# Nanobody mutations against a Rothia glyoxalase-family protein

The target was a glyoxalase/fosfomycin resistance/dioxygenase domain-containing protein from Rothia.

Target sequence: MAQMNVYLSNHHGTTREAFDFYEKLFGAQRDGLIRYRDMADALKSAGMYKEEWGEKIAHTAIKFDNMTLMGSDVMNEEAPEGAPASFLVYSADSVPDADRVFAALSEGGTVLYPLEMQVWEAYDRCCIDRFGTAWEVMYEGQNL

Starting nanobody (VHH): EVQLVESGGGLVQAGGSLRLSCVASGITSSFYSMAWYRQPPGNERDWVATIFFGFVGYADSVKGRFTVSRDNAKNTLYLQMNSLEPEDTATYYCWDQYYDIWGQGTLVTVSS

In silico complex, binder last:
């Protein structure tokens, strides 16, 4: 079944503080947390690791009954002009569904070119549609 | 409670192959972050490979020889190790980076 979630891209380095606040306010269940330091080996191998970002949040989430609120600190000293702070996340049931939905959402809009991975069985694409809404379309395949 | 159990280690001749498995129990998150590390005898734990959602990264020493993969239906992470060398001898650990949980390891011995 396809699902809708929300992803918060924090351009101010305050994801930990924000999610601590949301967790307390909503009584929601914190799922997990990963810092950039926890990925240091992989990021250093890619030439992307900055020690000053070690404690910043690469991913965290809080769960509600029917959706997940996710977030991360954007590893960027300056936010690109027009960079979204939040995305609606469409979790597709299949790659054909993801392709169809992303094509429709991005028509007349702007395709965002973030750290998109070219893994033939992983799907994760972002755009701003022609109405100004930021979307992430993803599919978690069986293989990588 | 989340637990990780590695398997598939053993003795293999140089040039051979092994497939390691890391079975996770109690994990229900769709945002999965896992890594393989190895600890050669008498040495520090070295990074081997990482999966972070759709991103996959490998240490230079294993690129082209090792492949990490994931079966989400079985909550299992795999490490396919080809063209094994004596320098690959180590205890291999899987790490759930999101929940900060390590498996107990599986020993791989590569004989010359």
């Amino acid at each position: 079944m396809a699902q809708m979630n929300v992803y918060l891209s924090n351009h101010h380095g305050t994801t930990r503080e924000a999610f601590d606040f949301y967790e307390k306010l909503f009584g929601a269940q914190r799922d997990g947390l990963i810092r950039y330091r926890d990925m240091a080996d992989a990021l250093k191998s890619a030439g992307m690791y900055k020690e000053e970002w070690g404690e910043k949040i690469a991913h965290t989430a809080i769960k509600f009954d029917n959706m997940t609120l996710m977030g991360s600190d954007v590893m960027n000293e300056e936010a690109p002009e027009g960079a979204p702070a939040s995305f609606l996340v469409y979790s597709a049931d299949s790659v054909p569904d993801a392709d169809r939905v992303f094509a429709a959402l991005s028509e007349g809009g702007t395709v965002l070119y973030p750290l998109e991975m070219q893994v033939w069985e992983a799907y994760d694409r972002c755009c701003i549609d022609r109405f100004g809404t930021a979307w992430e379309v993803m599919y978690e395949g069986q293989n990588l | 409670e989340v637990q990780l159990v590695e398997s598939g280690g053993g003795l293999v001749q140089a040039g051979g192959s092994l497939r390691l498995s890391c079975v996770a129990s109690g994990i229900t998150s769709s945002f999965y972050s896992m890594a393989w590390y190895r600890q050669p005898p008498g040495n520090e734990r070295d990074w081997v490979a990482t999966i972070f959602f759709g991103f996959v990264g490998y240490a230079d020493s294993v690129k082209g020889r090792f492949t990490v993969s994931r079966d989400n239906a079985k909550n299992t992470l795999y490490l396919q190790m080809n063209s094994l060398e004596p320098e690959d001898t180590a205890t291999y650990y899987c790490w759930d980076q999101y929940y900060d949980i390590w498996g107990q390891g599986t020993l791989v011995t590569v004989s010359s």

The site spanned the target's strands, including Asp31 to Ile34 and His59 to Ala61, and a helical stretch from Asp38 to Ser45, with loops around Trp120 and Glu140 nearby. At the start, the binder's Phe31, Phe52, Phe53, Tyr98 and Tyr99 covered the strands, while its Tyr37, Trp47, Thr50, Trp95 and Gln97 met the helix.

All structures and outcomes here were computed, and none was verified experimentally. Numbering runs sequentially along each chain rather than by an antibody scheme. Every mutation was in the binder, and each design was built from and compared with the best so far, the incumbent. Mutations came in groups, so explanations for individual positions are inferences.

## Thr50Val/Phe53Ala/Val56Arg

This CDR2 design scored far below the starting nanobody, which remained the incumbent. Thr50 had rested against target Ala42 and Phe53 against target His59, while Val56 grazed target Leu144. The variant could not be placed reliably. Losing the ring at 53 was one plausible cost, since alanine covers much less surface.

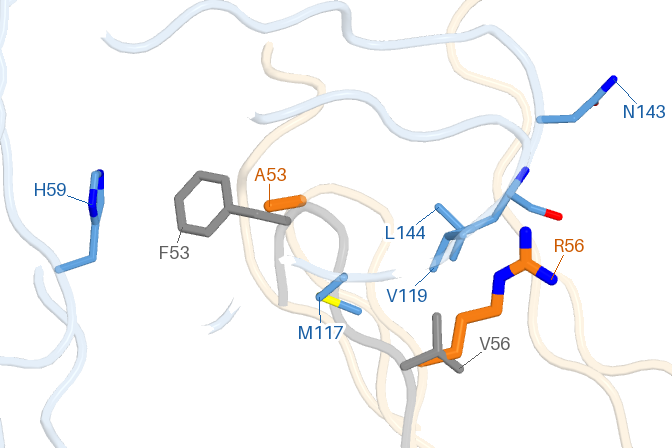
Val56Arg and Phe53Ala overlaid on the earlier pose near target His59 and Leu144, with old side chains gray, new ones orange and target residues blue. The close-ups each come from a single predicted structure, whose polar contacts are dashed; some don't hold up in repeat predictions, and the text doesn't count them.

## Gly54Thr/Tyr58Arg/Tyr98Phe

The modelled interface deteriorated sharply. In CDR2, Gly54 and Tyr58 had only brushed target Ala122 and Ser45, whereas Tyr98 in CDR3 had lain along the strands, hydrogen-bonding to the backbone of target Gly32 and Ala61. No dependable pose emerged to show which change was responsible.

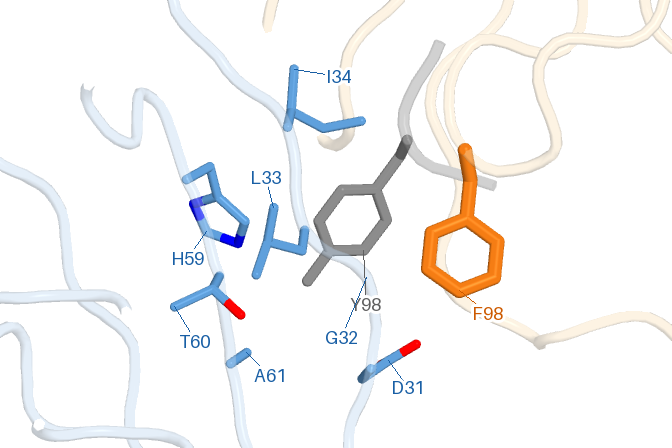
Tyr98Phe beside target Asp31 to Ile34 and His59 to Ala61.

## Ile51Leu/Val56Glu/Tyr98Phe

This combination outperformed the start in silico and became the incumbent. Phe98 gave up the tyrosine's hydrogen bonds to target Gly32 and Ala61 but kept its ring contacts and its backbone pairing with target Leu33, suggesting that the hydroxyl was dispensable. In CDR2, Leu51 and Glu56 lost touch with target Leu144, and the binder's Phe31 replaced Phe52 against target Ile34. These contacts did not clearly explain the gain.

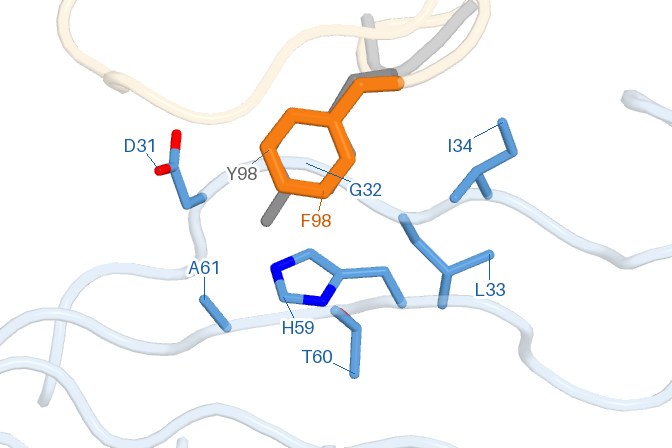
Tyr98Phe with target Gly32, Leu33, Ile34, His59 and Ala61.

## Ser29Gly/Ser33Asp/Phe53Ile

These mutations were predicted to destabilize the complex severely, leaving its geometry uncertain. In CDR1, Ser29 had hydrogen-bonded to target Asp31, and Ser33 had sat at the edge of target Ile34 and Met39, a nonpolar patch that may suit aspartate poorly. Isoleucine also removed the ring at 53, which in this incumbent met target Trp120 and Ala122.

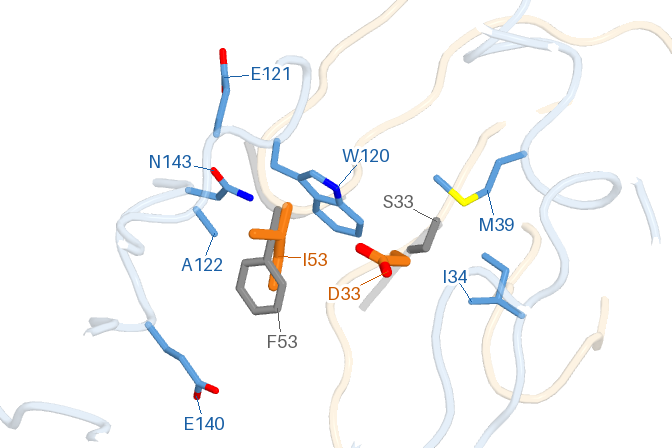
Phe53Ile and Ser33Asp superimposed on the earlier pose, with target Ile34, Met39, Trp120 and Ala122.

## Ser30Ile/Phe98Tyr/Tyr99Asp

The design scored below the incumbent. Tyr99 in CDR3 had covered target Asp31 and Gly32 and hydrogen-bonded to the former; Asp99 made no lasting contact, perhaps because the two carboxylates repelled each other. The pose shifted, and the restored Tyr98 lacked the backbone pairing with target Leu33. Ile30 in CDR1 lost a marginal contact with target Glu140.

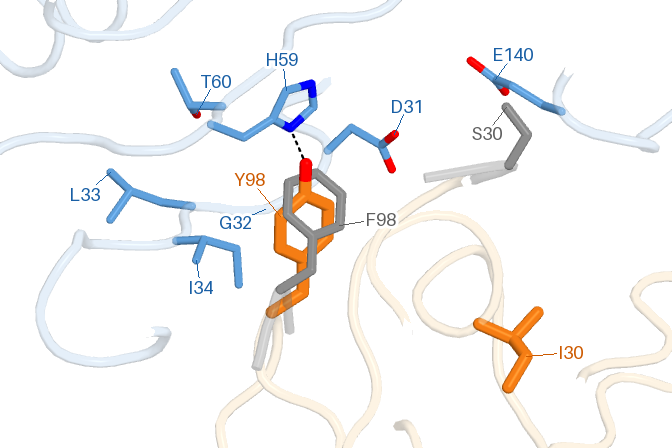
Phe98Tyr and Ser30Ile near target Asp31 to Ile34, His59 and Glu140.

## Phe31Tyr/Gly54Ala/Gln97Ser

In silico, this set underperformed by a wide margin. As the binder moved, Tyr31 in CDR1 kept target His59 but exchanged target Ile34 and Trp120 for Asp31, Ala61 and Met70. Ala54 lost glycine's backbone hydrogen bond to target Asn143. In CDR3, the shorter Ser97 still touched target Asp38 but no longer bonded to it or reached Ile34. Phe98 also lost its pairing with target Leu33, so the damage appeared to spread beyond the mutated sites.

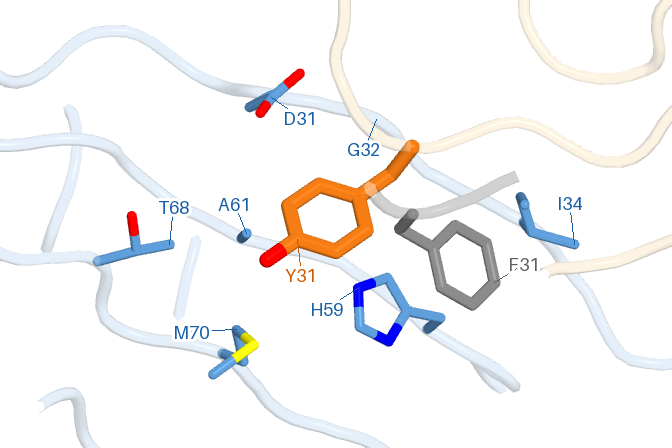
Phe31Tyr among target Asp31, Ile34, His59, Ala61 and Met70.

## Gly54Thr/Phe55Ile/Gln97Glu

A large deterioration of the modelled interface followed, and the new contacts could not be assigned. Phe55 in CDR2 had leaned on target Ala42 and Val119. Gln97 had hydrogen-bonded to the backbone of target Asp38; glutamate lacks the amide donor and would bring negative charge close to that acidic residue.

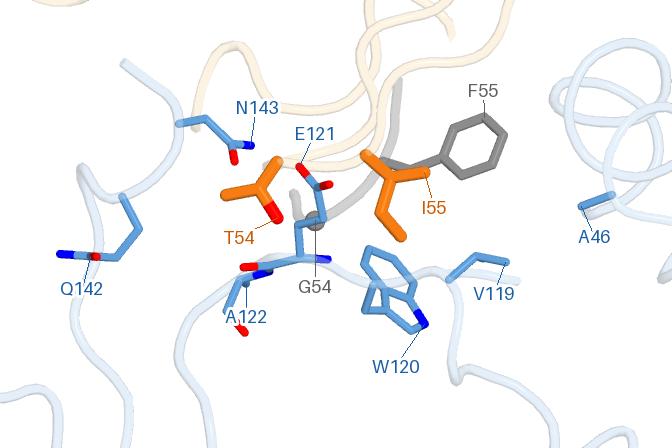
Phe55Ile and Gly54Thr laid over the earlier pose, near target Val119, Trp120 and Asn143.

## Phe31Leu/Gly54Leu/Gln97Asn

This design scored far below the incumbent and had no trustworthy placement. Leu31 removed a ring that had touched target Ile34, His59 and Trp120, and Leu54 added bulk where the backbone had bonded to target Asn143. Asn97 kept an amide but may have been too short to reach target Ile34 and Asp38.

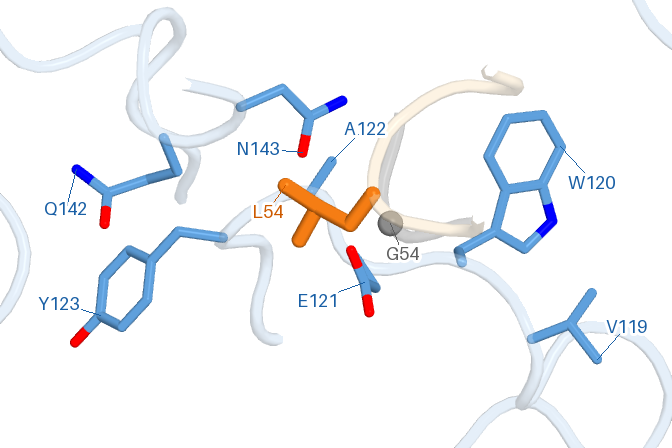
Gly54Leu overlaid on the earlier pose, with target Val119 to Tyr123 and Asn143.

## Phe31His/Tyr32Leu/Phe98Tyr

The mutations were predicted to destabilize the complex. The smaller, more polar His31 retained target His59 but lost Ile34 and Trp120. Gln97 also left target Ile34, although Phe52 reached it. Position 32 in CDR1 stayed off the interface and Tyr98 reproduced the contacts of Phe98, making reduced nonpolar contact at 31 a plausible explanation.

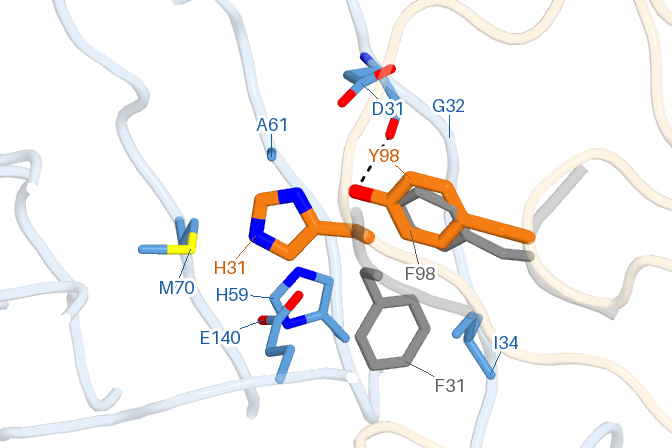
Phe98Tyr and Phe31His beside target Asp31, Ile34, His59 and Met70.

## Tyr32Leu/Phe53His/Gly54Arg

This variant underperformed heavily in silico, and its pose was unresolved. Tyr32 had no stable target contact to lose. His53 put a polar ring where phenylalanine had met target Trp120 and Ala122, while Arg54 replaced the glycine bonded to target Asn143. Their effects could not be separated.

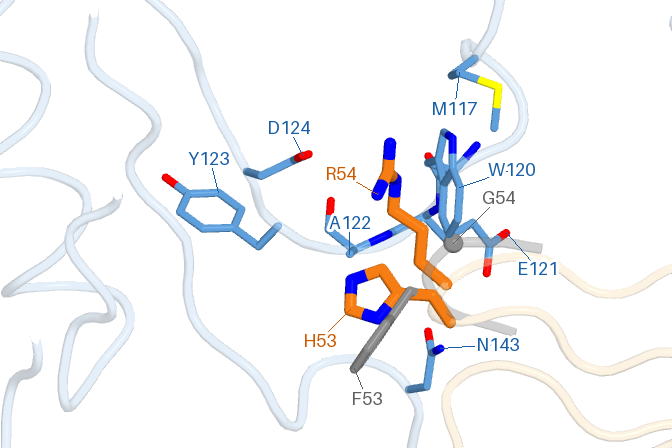
Gly54Arg and Phe53His superimposed on the earlier pose, near target Trp120, Ala122, Asp124 and Asn143.

## Ser29Tyr/Tyr32Ile/Gln97Met

The modelled interface improved, and all three mutations passed into a new incumbent. Met97 traded glutamine's hydrogen bond to target Asp38 for contact with target Met39 as well as Ile34, a patch that plausibly suited a flexible, nonpolar chain. Tyr29 lost serine's bond to target Asp31, and Ile32 just reached target His59.

The pose also shifted, bringing Phe52 onto target Ile34 and Phe53 onto target His59. Phe31 left target Ile34, and the binder's Thr28 lost a backbone bond to target Lys63. The load seemed to move from CDR1 toward CDR2 and CDR3.

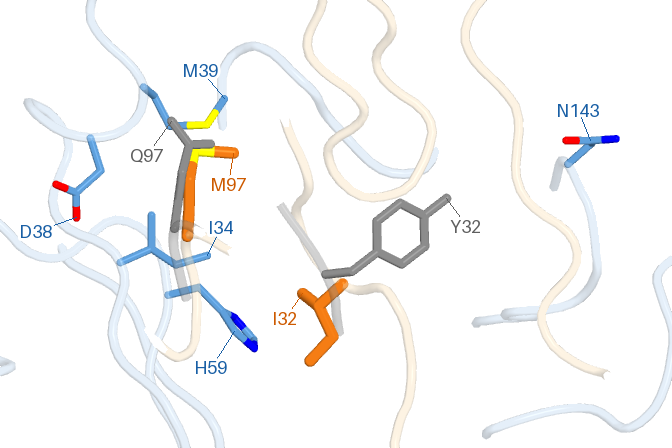
Gln97Met and Tyr32Ile with target Ile34, Asp38, Met39 and His59.

## Thr28Tyr/Phe52Met/Trp95Asn

The result scored far below the new incumbent. Met52 in CDR2 kept target Met39 and Trp120 but lost Ile34, and Asn95 in CDR3 did not maintain tryptophan's contact with target Asp38. Position 28 was disengaged before and after, pointing to the loss of the two broad aromatic side chains.

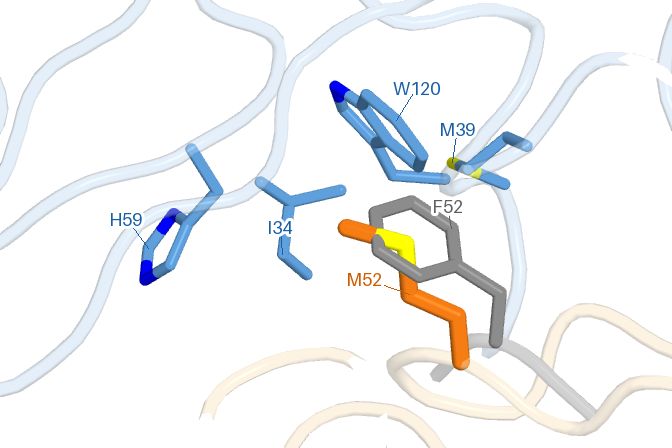
Phe52Met among target Ile34, Met39, His59 and Trp120.

## Phe55Tyr/Met97Trp/Phe98Lys

Strong destabilization of the complex was predicted, with no credible arrangement of the chains. Lys98 replaced a ring spanning target Asp31 to Ile34, His59 and Thr60 with a narrow, charged chain. Trp97 may have been too bulky beside target Ile34 and Met39, and Tyr55 added a hydroxyl to a ring that had met target Ala42 and Trp120.

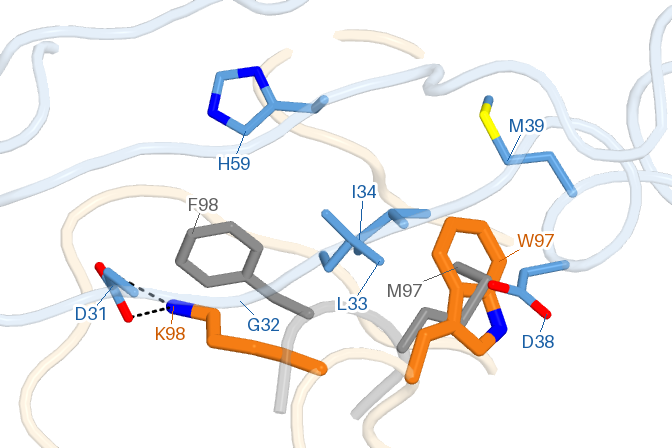
Phe98Lys and Met97Trp near target Asp31 to Ile34, Met39 and His59.

## Ile32Asn/Thr50Arg/Trp95Tyr

Here the modelled interface deteriorated greatly, and the binder's position became unclear. Thr50 had fitted against target Ala42, where a long, charged arginine might have crowded the helix. Tyr95 offered a smaller ring to target Asp38, while Asn32 replaced a residue that had only skimmed target His59.

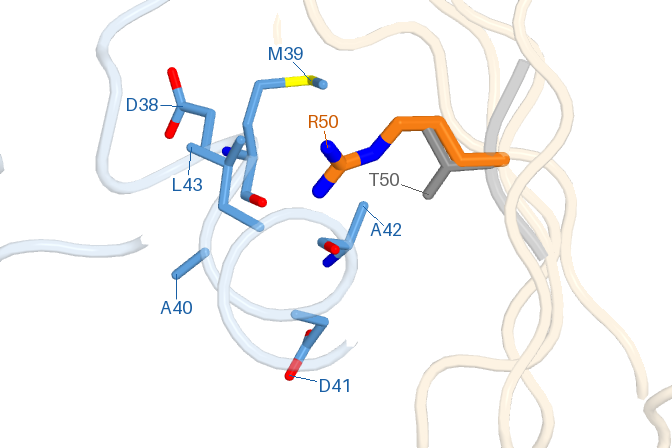
Thr50Arg laid over the earlier pose beside target Asp38 to Leu43.

## Thr50Met/Phe52Val/Phe98Leu

This design greatly underperformed the incumbent in silico. In a shifted pose, Met50 reached target Met39 as well as Ala42, but Val52 lost target Ile34. Leu98 kept the backbone pairing with target Leu33 while losing Asp31, His59 and Thr60. Hydrophobicity alone seemed insufficient at 52 and 98, where flat rings had covered more of the site.

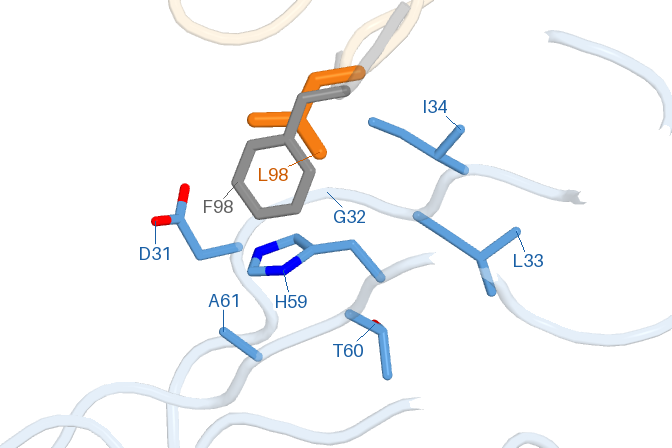
Phe98Leu with target Asp31 to Ile34, His59 and Thr60.

## Ser33Arg/Gly54Asn/Tyr99Phe

These mutations scored below the incumbent. Arg33 pressed more firmly on target Ile34 than serine had, and Asn54 gained a backbone hydrogen bond with target Trp120. However, Phe99, lacking the hydroxyl, lost the bond to target Asp31, and it also left Gly32. Phe98 no longer paired with target Leu33, and Trp95 left target Asp38. The losses apparently outweighed the gains.

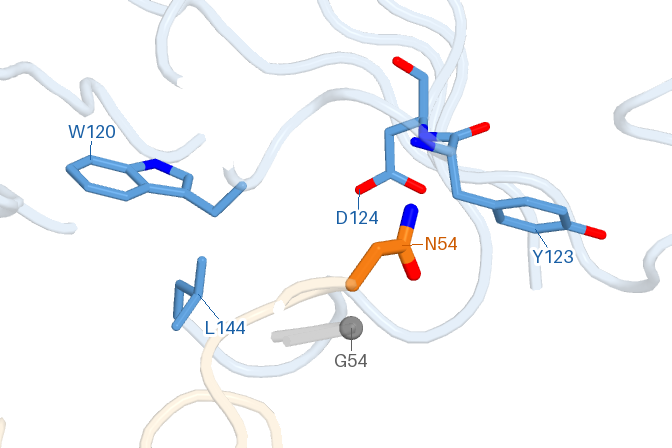
Gly54Asn near target Trp120, Tyr123, Asp124 and Leu144.

## Ser30Ile/Phe53Trp/Tyr58His

The design scored about level with the incumbent, which was retained. Trp53 preserved phenylalanine's contacts with target His59 and Met138, suggesting room for a larger aromatic. Positions 30 and 58 remained peripheral, by target Glu140 and Ser45. New contacts from the binder's Leu51 and Arg70 to target Leu144 brought no evident benefit.

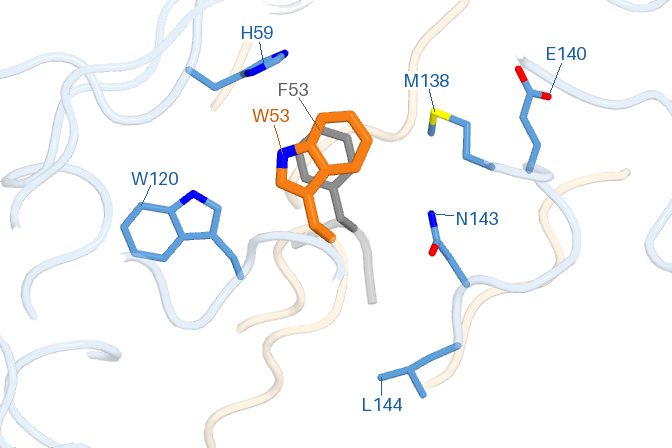
Phe53Trp among target His59, Trp120, Met138 and Leu144.

## Ser30Gly/Phe31Leu/Gly54Arg

Predicted stability was essentially unchanged, and the incumbent stayed. Ser30 had barely met the target and Phe31 had already disengaged, which may explain why they could be replaced. Where glycine had grazed target Tyr123, Arg54 formed a salt bridge with target Asp124. Tyr29 gained a hydrogen bond to target His59, but Tyr99 lost target Asp31 and Gly32, possibly cancelling the gains.

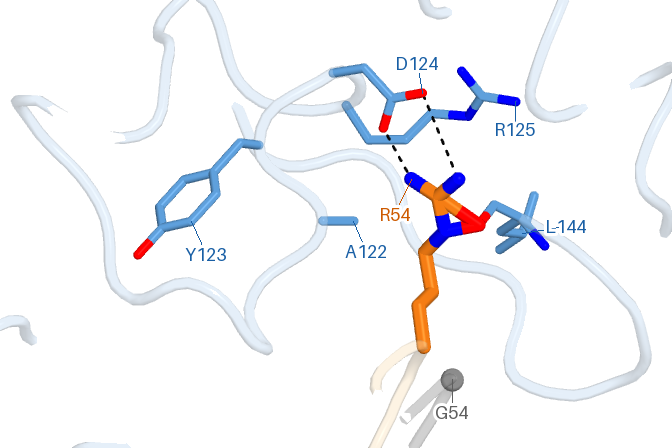
Gly54Arg beside target Tyr123, Asp124 and Arg125.

## The final design and what the predictions favor

The best design overall combined Ile51Leu/Val56Glu/Tyr98Phe with Ser29Tyr/Tyr32Ile/Gln97Met. It scored above the start, and its interface was predicted with moderate confidence.

Final sequence: EVQLVESGGGLVQAGGSLRLSCVASGITYSFISMAWYRQPPGNERDWVATLFFGFEGYADSVKGRFTVSRDNAKNTLYLQMNSLEPEDTATYYCWDMFYDIWGQGTLVTVSS

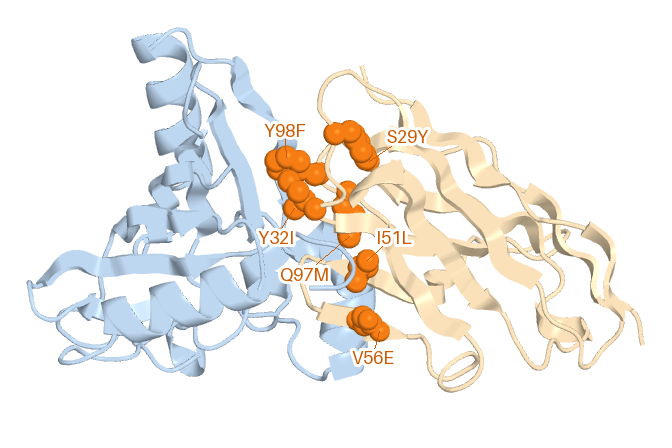
The whole final complex, with the target pale blue, the binder pale orange and side chains that differ from the start as orange spheres.

The predictions favor aromatic coverage of the target's strands. At binder position 98, that means a ring, with phenylalanine in both improved designs, and backbone pairing to target Leu33. Tyrosine is favored at 99, where it can hydrogen-bond to target Asp31, although one design lost that contact at no net cost. Around target Ile34 and Met39, the preference is for phenylalanine at 52 and a long, unbranched, uncharged side chain such as methionine at 97. Position 53 appears to need a large aromatic, phenylalanine or tryptophan, against target His59 and Met138.

Along the target's helix, the predictions favor keeping the binder's small Thr50 and aromatic Phe55 and Trp95. Its framework Tyr37 and Trp47 also engaged the helix but were never varied. Binder positions 30, 31, 54 and 58 tolerated some change in the final background, although every earlier design that altered 31, 54 or 58 had lost ground.

The mutations to avoid, judged from groups rather than single changes, are those that shrink or remove the rings at binder positions 52, 53, 95 and 98, enlarge 50, shorten or greatly enlarge 97, or put charge at 33 or 97 to 99.